Substitutions in a nanobody against a bacterial cupin domain-containing protein

The target is a bacterial cupin domain-containing protein: MKYTHLNQQPTTKVSHNSAIDKQTMISSGQIDNLVYFSKACFPPGEIAAGHTHHDMTEVFFIDSGNGEFAINKQIIELTAGSCITIEPGDWHELRNTGDKPLKVTYFGLLTPVNC

The starting nanobody, numbered sequentially rather than by an antibody scheme, is: QVQLVETGGGLVQAGGSLRLSCAASGNISSDYAMGWFRQAPGKQRELVAAIYSERLTLYADSVKGRFTISRDNTKGSVYLQMNSLKPEDTAVYYCAADGDNHIYGRPDYWGRGTQVTVSS

A model of the two together, with the target as the first chain:
Amino acid sequence: MKYTHLNQQPTTKVSHNSAIDKQTMISSGQIDNLVYFSKACFPPGEIAAGHTHHDMTEVFFIDSGNGEFAINKQIIELTAGSCITIEPGDWHELRNTGDKPLKVTYFGLLTPVNC
Amino acid sequence: QVQLVETGGGLVQAGGSLRLSCAASGNISSDYAMGWFRQAPGKQRELVAAIYSERLTLYADSVKGRFTISRDNTKGSVYLQMNSLKPEDTAVYYCAADGDNHIYGRPDYWGRGTQVTVSS
Repeated sequence: MKYTHLNQQPTTKVSHNSAIDKQTMISSGQIDNLVYFSKACFPPGEIAAGHTHHDMTEVFFIDSGNGEFAINKQIIELTAGSCITIEPGDWHELRNTGDKPLKVTYFGLLTPVNC
Repeated sequence: QVQLVETGGGLVQAGGSLRLSCAASGNISSDYAMGWFRQAPGKQRELVAAIYSERLTLYADSVKGRFTISRDNTKGSVYLQMNSLKPEDTAVYYCAADGDNHIYGRPDYWGRGTQVTVSS
């Protein structure tokens, strides 16, 4: 059994946008194929710039706030309770389009090599 | 700022071995995902291996069983041990690092590259 609490985690920054706070609750190597399990807080107007990755599947859950997920050629509006799976190869950009903090819980799963 | 410097490239006969090293400055080596990419002439840059932690690594299918990625957290270095080298492994090899574990997307930092040439 493993236990952590969000309040015990150091606040770091998203490396591509230092205005976005990040707290990692489960680091890589602790659970098979889990790269990270983290919470991020996007101030109003902030963006995690669009990119594509081929090594993992990411799941994003919106805890609070409003925003958009631009995914390939689509825009998905986000509200609290929105759950988005980003598959390997999906171009994606997460945007806080609201006037309040956008709080997100998210994790990445390494693409299995033995499928 | 982080700087990545590759060493250990060179000319080797098929079946031989090389060990690439990548030195990273600053305090990123333990918290960052790191990896090796390669680019042959006329081809796209491709992932060779990534290390997210000691227990979490990823390899391209073409190098599994021949190449091993490892890291020395005390020196801030990442290594690529390349065994059973083939002419198809000839490429410029680049070290990369990313603070959000998105190494196979848009890494924060790239090295300058080191040439590996495998003669038949």

Every structure and effect described here is a computed prediction, not a measurement.

Trial 1. After L58F in CDR2 and N101T in CDR3, predicted binding is reduced relative to the starting design, which remains the reference (the best design so far). Phe58 rests against target Asp55, which Leu58 only grazed, and Thr101 touches target Val35 as Asn101 did. Binder His102 trades its hydrogen bond to target His51 for one to Tyr36, while the backbones of binder Tyr52 and Gly99 lose theirs to target Ser28 and Lys22. Those losses may explain the decline, but neither substitution can be singled out.

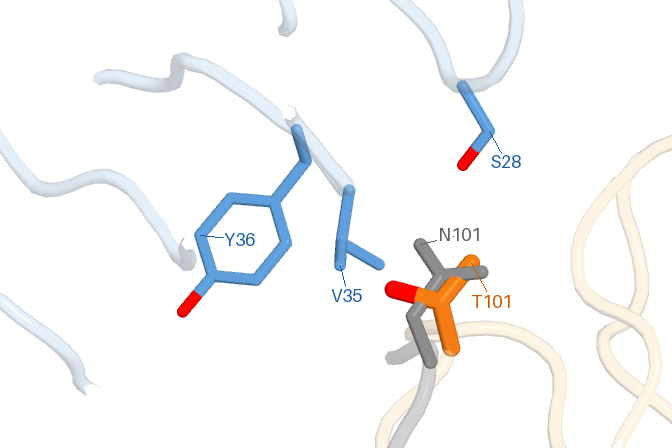
N101T beside target Ser28, Val35 and Tyr36, with the old side chain in gray, the new one in orange and target residues in blue. Throughout, dashed lines are the polar contacts of just the one model drawn; the text follows the consensus of the predictions, so the two can differ.

Trial 2. I'd call D98Y, in CDR3, a heavy loss for predicted binding. Binder Asp98 lies at the fringe of target Ser15 and His16, and with tyrosine there the model cannot place the binder reliably. A bulky ring may not fit beside this loop, or the aspartate may help shape CDR3. Light contact does not mean a position is free to change.

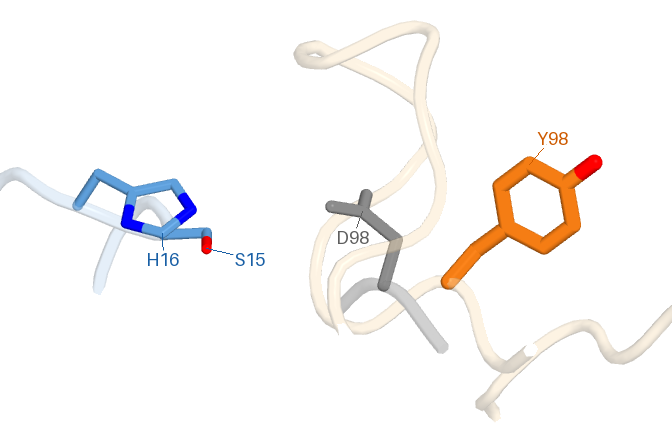
D98Y shown with target Ser15 and His16.

Trial 3. If the binder takes L58I, its complex with the target is expected to form less readily. Ile58 settles against target Leu110, which Leu58 only brushed, and binder Tyr104 reaches target Val113. However, binder Ser53 loses its hydrogen bond to the backbone of target Gly29. The β-branched side chain may shift CDR2 at a cost that the added nonpolar contact does not repay.

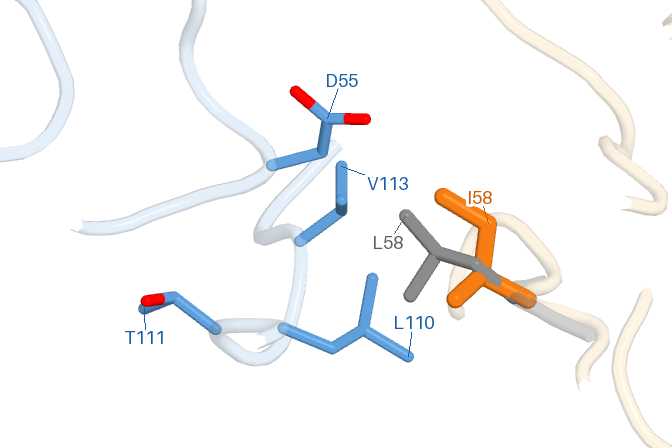
L58I with target Asp55, Leu110, Thr111 and Val113.

Trial 4. The binder with L56Q and D108G is predicted to be a weaker hit than the reference. In CDR2, Leu56 covers target Val35 and Leu110, whereas Gln56 hydrogen-bonds to target Ser28 and the backbones of Gly29 and Leu34. Binder Ser53 again loses its bond to Gly29. In CDR3, Gly108 gives up the aspartate's hydrogen bonds to target Ser15 and His16. The new polar contacts apparently fail to offset these losses, though either substitution could be responsible.

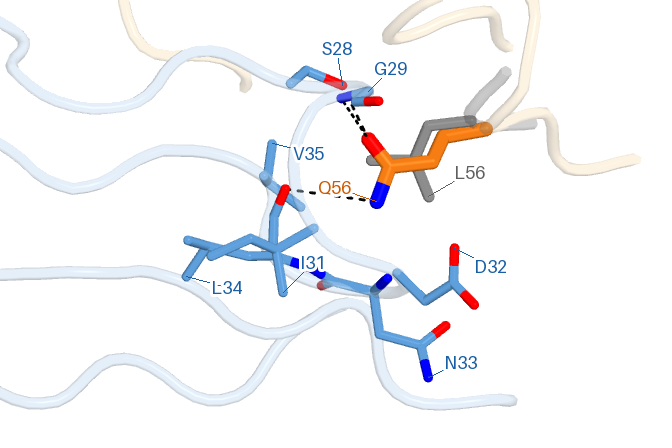
L56Q with target Ser28, Gly29 and Ile31 through Val35.

Trial 5. Against the reference, L56I with T57A is predicted to leave a far poorer binder. No dependable binding arrangement emerges, so there are no new contacts to read. Binder Leu56 lay against target Val35 and Leu110, while Thr57 only skimmed Leu110. Isoleucine is just as nonpolar as leucine, so its shape may be the problem, or CDR2 may need the threonine.

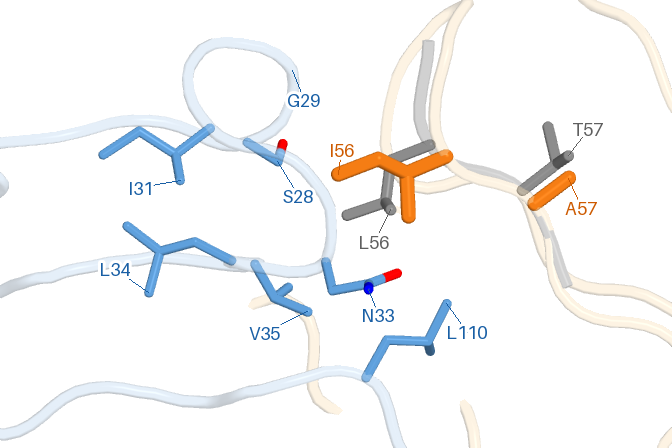
L56I and T57A with target Ser28, Gly29, Ile31, Asn33, Leu34, Val35 and Leu110.

Trial 6. By the model's reckoning, the Y104E variant is a stronger binder than the reference, and it takes over that role. In CDR3, Tyr104 leaned on target His54 and Asp55. Glu104 keeps those contacts, adds target His53, and hydrogen-bonds to both the side chain and backbone of His54. A carboxylate is a good partner for histidine, which plausibly outweighs the nearby negative charge of Asp55 and the loss of binder His102's bond to target His51.

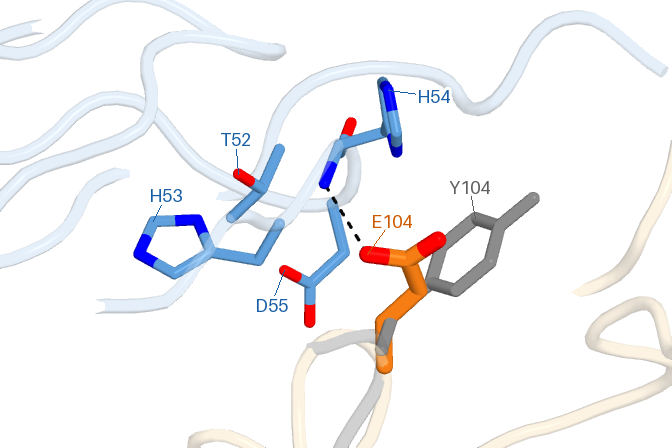
Y104E with target Thr52, His53, His54 and Asp55.

Trial 7. With T57K and E104Y, predicted binding falls, and the reference stands. Binder Lys57, like the threonine, hardly reaches target Leu110. The restored Tyr104 makes a main-chain hydrogen bond with target His54, but lacks glutamate's bond to that side chain and its contact with His53. Trial 6 suggests that the reversal could account for the drop, leaving the lysine's own effect unknown.

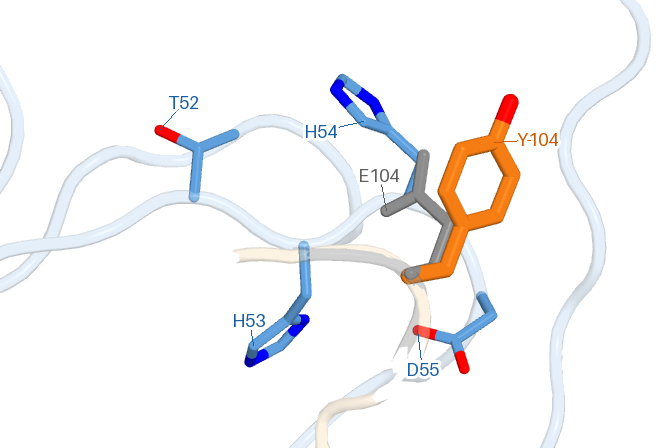
E104Y with target Thr52, His53, His54 and Asp55.

Trial 8. I'd count Y52N with R55K, both in CDR2, as a major setback for predicted binding. The model finds no trustworthy placement for this variant. Binder Tyr52 covered target Val35 and Leu110, hydrogen-bonded to Asp55, and bonded to Ser28 through its backbone. Binder Arg55 merely grazed target Gly29 and Asp32. Asparagine offers neither the ring's surface nor its reach, making it the likelier cause, although the two are not tested apart.

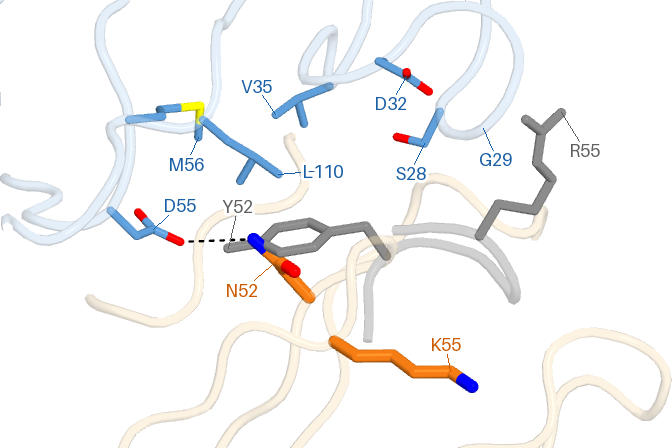
Y52N and R55K with target Ser28, Gly29, Asp32, Val35, Asp55, Met56 and Leu110.

Trial 9. With G105R in CDR3, the complex is expected to form much less readily. Gly105 sat lightly beside target Thr52 and His53. Arg105 presses against target His16 and His51 and hydrogen-bonds to His16, and binder Glu104 gains a bond to the backbone of target Asp55. Meanwhile, the backbone of binder Arg106 loses its bond to His16. These contacts do not explain so large a drop; the loop may need glycine's small size or backbone freedom.

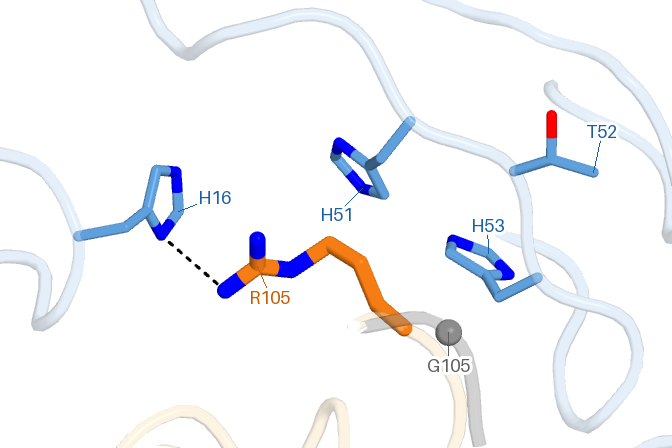
G105R with target His16, His51, Thr52 and His53.

Trial 10. The binder carrying R106T and P107M comes out as a weaker predicted hit than the reference. Arg106 hydrogen-bonded to target His16 through its own backbone, and also to the backbone of target Gly50. Thr106 only brushes His16, and Met107 loses even proline's faint touch there. Binder Glu104 also slips away from target His53 and Asp55, suggesting that one or both substitutions disturb this stretch of CDR3.

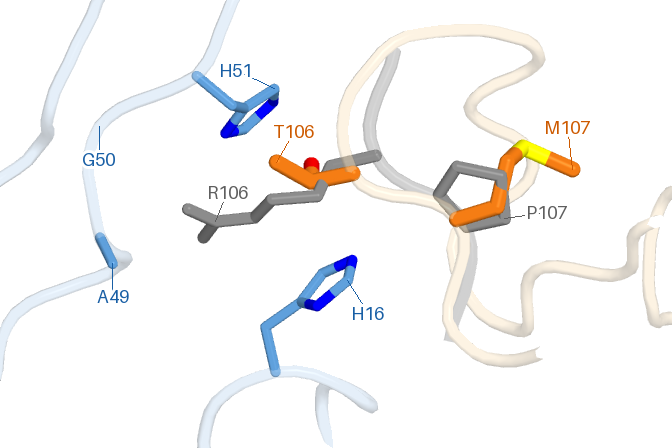
R106T and P107M with target His16, Ala49, Gly50 and His51.

Trial 11. Set against the reference, N101G with H102Y is predicted to give a better binder, and both are carried forward. Binder His102 touched target Met56 and hydrogen-bonded to Glu58. Tyr102 keeps these partners, adds a hydrogen bond to target Tyr36, and nestles against His51 and His53. Gly101 retains little of asparagine's contact with target Val35, and binder Leu58 loses contact with target Asp55. The longer, hydroxyl-tipped ring is the likelier source of the gain, though glycine could help by relaxing the loop.

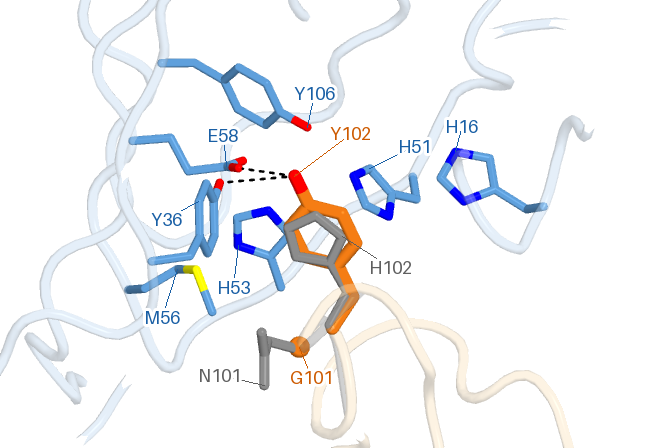
H102Y and N101G with target His16, Tyr36, His51, His53, Met56, Glu58 and Tyr106.

Trial 12. The model rates the variant with G101F and R106S a stronger binder, making it the new reference. Phe101 lies against target Ser28 and Val35, supplying nonpolar surface that glycine lacks. Binder Arg106 by now only skims target Ala49 and Gly50, whereas the short Ser106 hydrogen-bonds to target His51. Binder Ser53 also moves its hydrogen bond from the backbone of target Gly29 to that of Ser28. Both substitutions add contacts, and either may contribute.

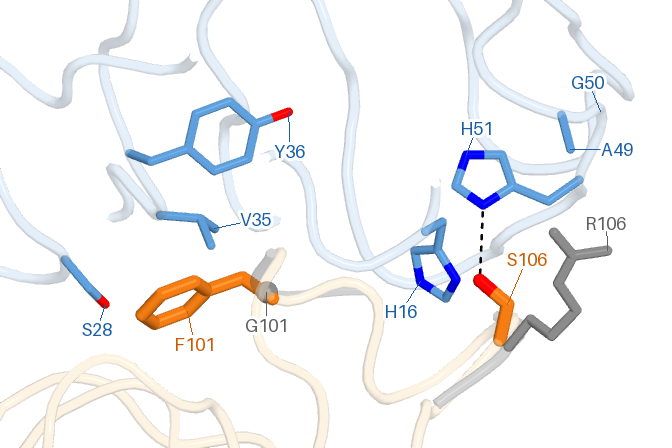
G101F and R106S with target His16, Ser28, Val35, Tyr36, Ala49, Gly50 and His51.

Trial 13. Following F101L, modelled binding is reduced. Leu101 keeps target Val35 and touches Tyr36, but loses phenylalanine's contact with Ser28. Binder Ser53 regains its bond to the backbone of target Gly29, while binder Leu58 leaves target Pro112. This lone substitution shows that phenylalanine is preferred to leucine here, perhaps because its broad ring spans Ser28 and Val35.

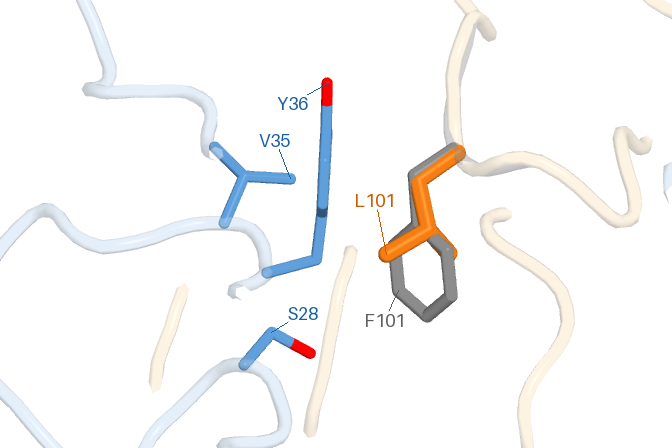
F101L with target Ser28, Val35 and Tyr36.

Trial 14. I'd judge L56F with D108E a severe loss for predicted binding. Leu56 fits against target Gly29, Asn33, Val35 and Leu110, but Phe56 lies against Asp32 and Asn33, leaving the nonpolar patch. Binder Tyr52, Ser53 and Leu58 lose contacts too. The longer Glu108 touches target Ser15 without aspartate's hydrogen bonds to Ser15 and His16, although binder Asp98 picks up a bond to Ser15. Each replacement keeps the chemical class but adds size, so poor fit is plausible at either site.

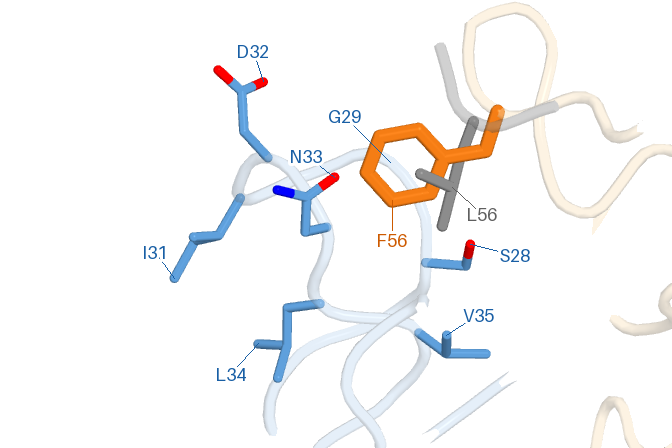
L56F with target Ser28, Gly29 and Ile31 through Val35.

Trial 15. Given G99P and F101H, the binder is expected to join the target less readily. Proline has no backbone NH to donate and restricts the loop's shape. Pro99 touches target Ser15 but loses glycine's backbone hydrogen bond to Lys22, and neighboring binder Asp100 no longer rests against target Val14 and Ser15. His101 keeps target Val35 but, like Leu101, misses Ser28. Either change could account for the decline.

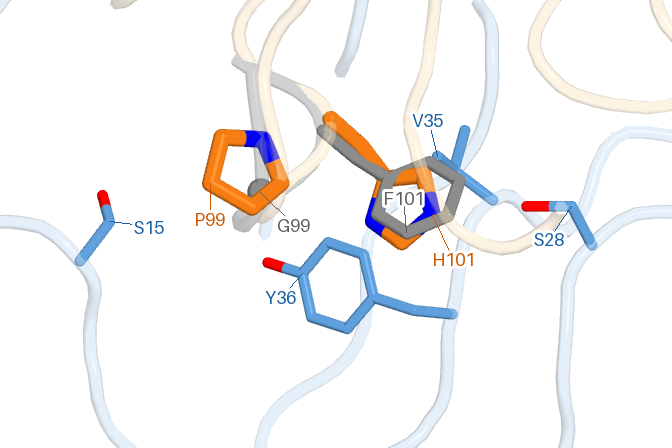
F101H and G99P with target Ser15, Ser28, Val35 and Tyr36.

Trial 16. The binder with Y102H and E104Y, both returns to starting residues, is a weaker predicted hit than the reference. His102 hydrogen-bonds to target Tyr36 and His51 but no longer engages Glu58. Tyr104 again lacks glutamate's contact with target His53 and its bond to the His54 side chain. Binder Ser106 also loses its bond to target His51. The result agrees with trials 6 and 11 without separating the two positions.

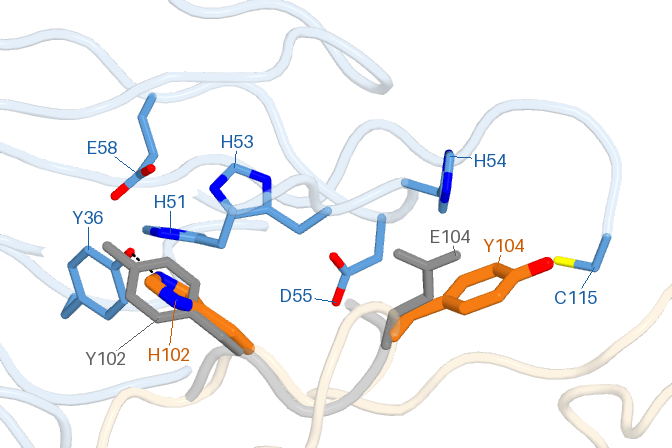
Y102H and E104Y with target Tyr36, His51, His53, His54, Asp55, Glu58 and Cys115.

The best design overall comes from trial 12 and differs from the start by N101F, H102Y, Y104E and R106S, all in CDR3. It is predicted to bind far better than the starting nanobody, with a confidently modelled interface.

Its sequence is: QVQLVETGGGLVQAGGSLRLSCAASGNISSDYAMGWFRQAPGKQRELVAAIYSERLTLYADSVKGRFTISRDNTKGSVYLQMNSLKPEDTAVYYCAADGDFYIEGSPDYWGRGTQVTVSS

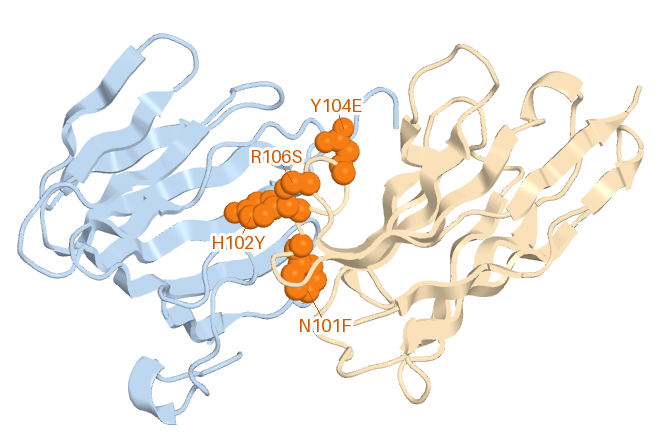
The final complex, with the target in pale blue, the binder in pale orange and the side chains that differ from the start as orange spheres.

The predictions favor a binder that covers the target's nonpolar Val35 and Leu110 with well-fitted side chains: Tyr52 and Leu56 from CDR2, joined at Val35 by Phe101 from CDR3. At the target's histidine-rich loop, they favor Tyr102 lying against His51 and His53 while bonding to Tyr36 and Glu58, Glu104 bonding to His54, and a small polar Ser106 bonding to His51. The preferred design also keeps the short acids Asp98, Asp100 and Asp108 along target Ser15 and His16, with Asp100 forming a salt bridge to target Lys22 and Gly99 adding a backbone bond to it.

The clearest things to avoid, each tested alone, are tyrosine at binder position 98 or 104, arginine at 105, isoleucine at 58 and leucine at 101. Replacing binder Tyr52, Leu56, Gly99 or Asp108 also looks risky, though that evidence comes only from paired substitutions. Throughout, the predictions favor new contacts that fit without displacing the ones the loops already make.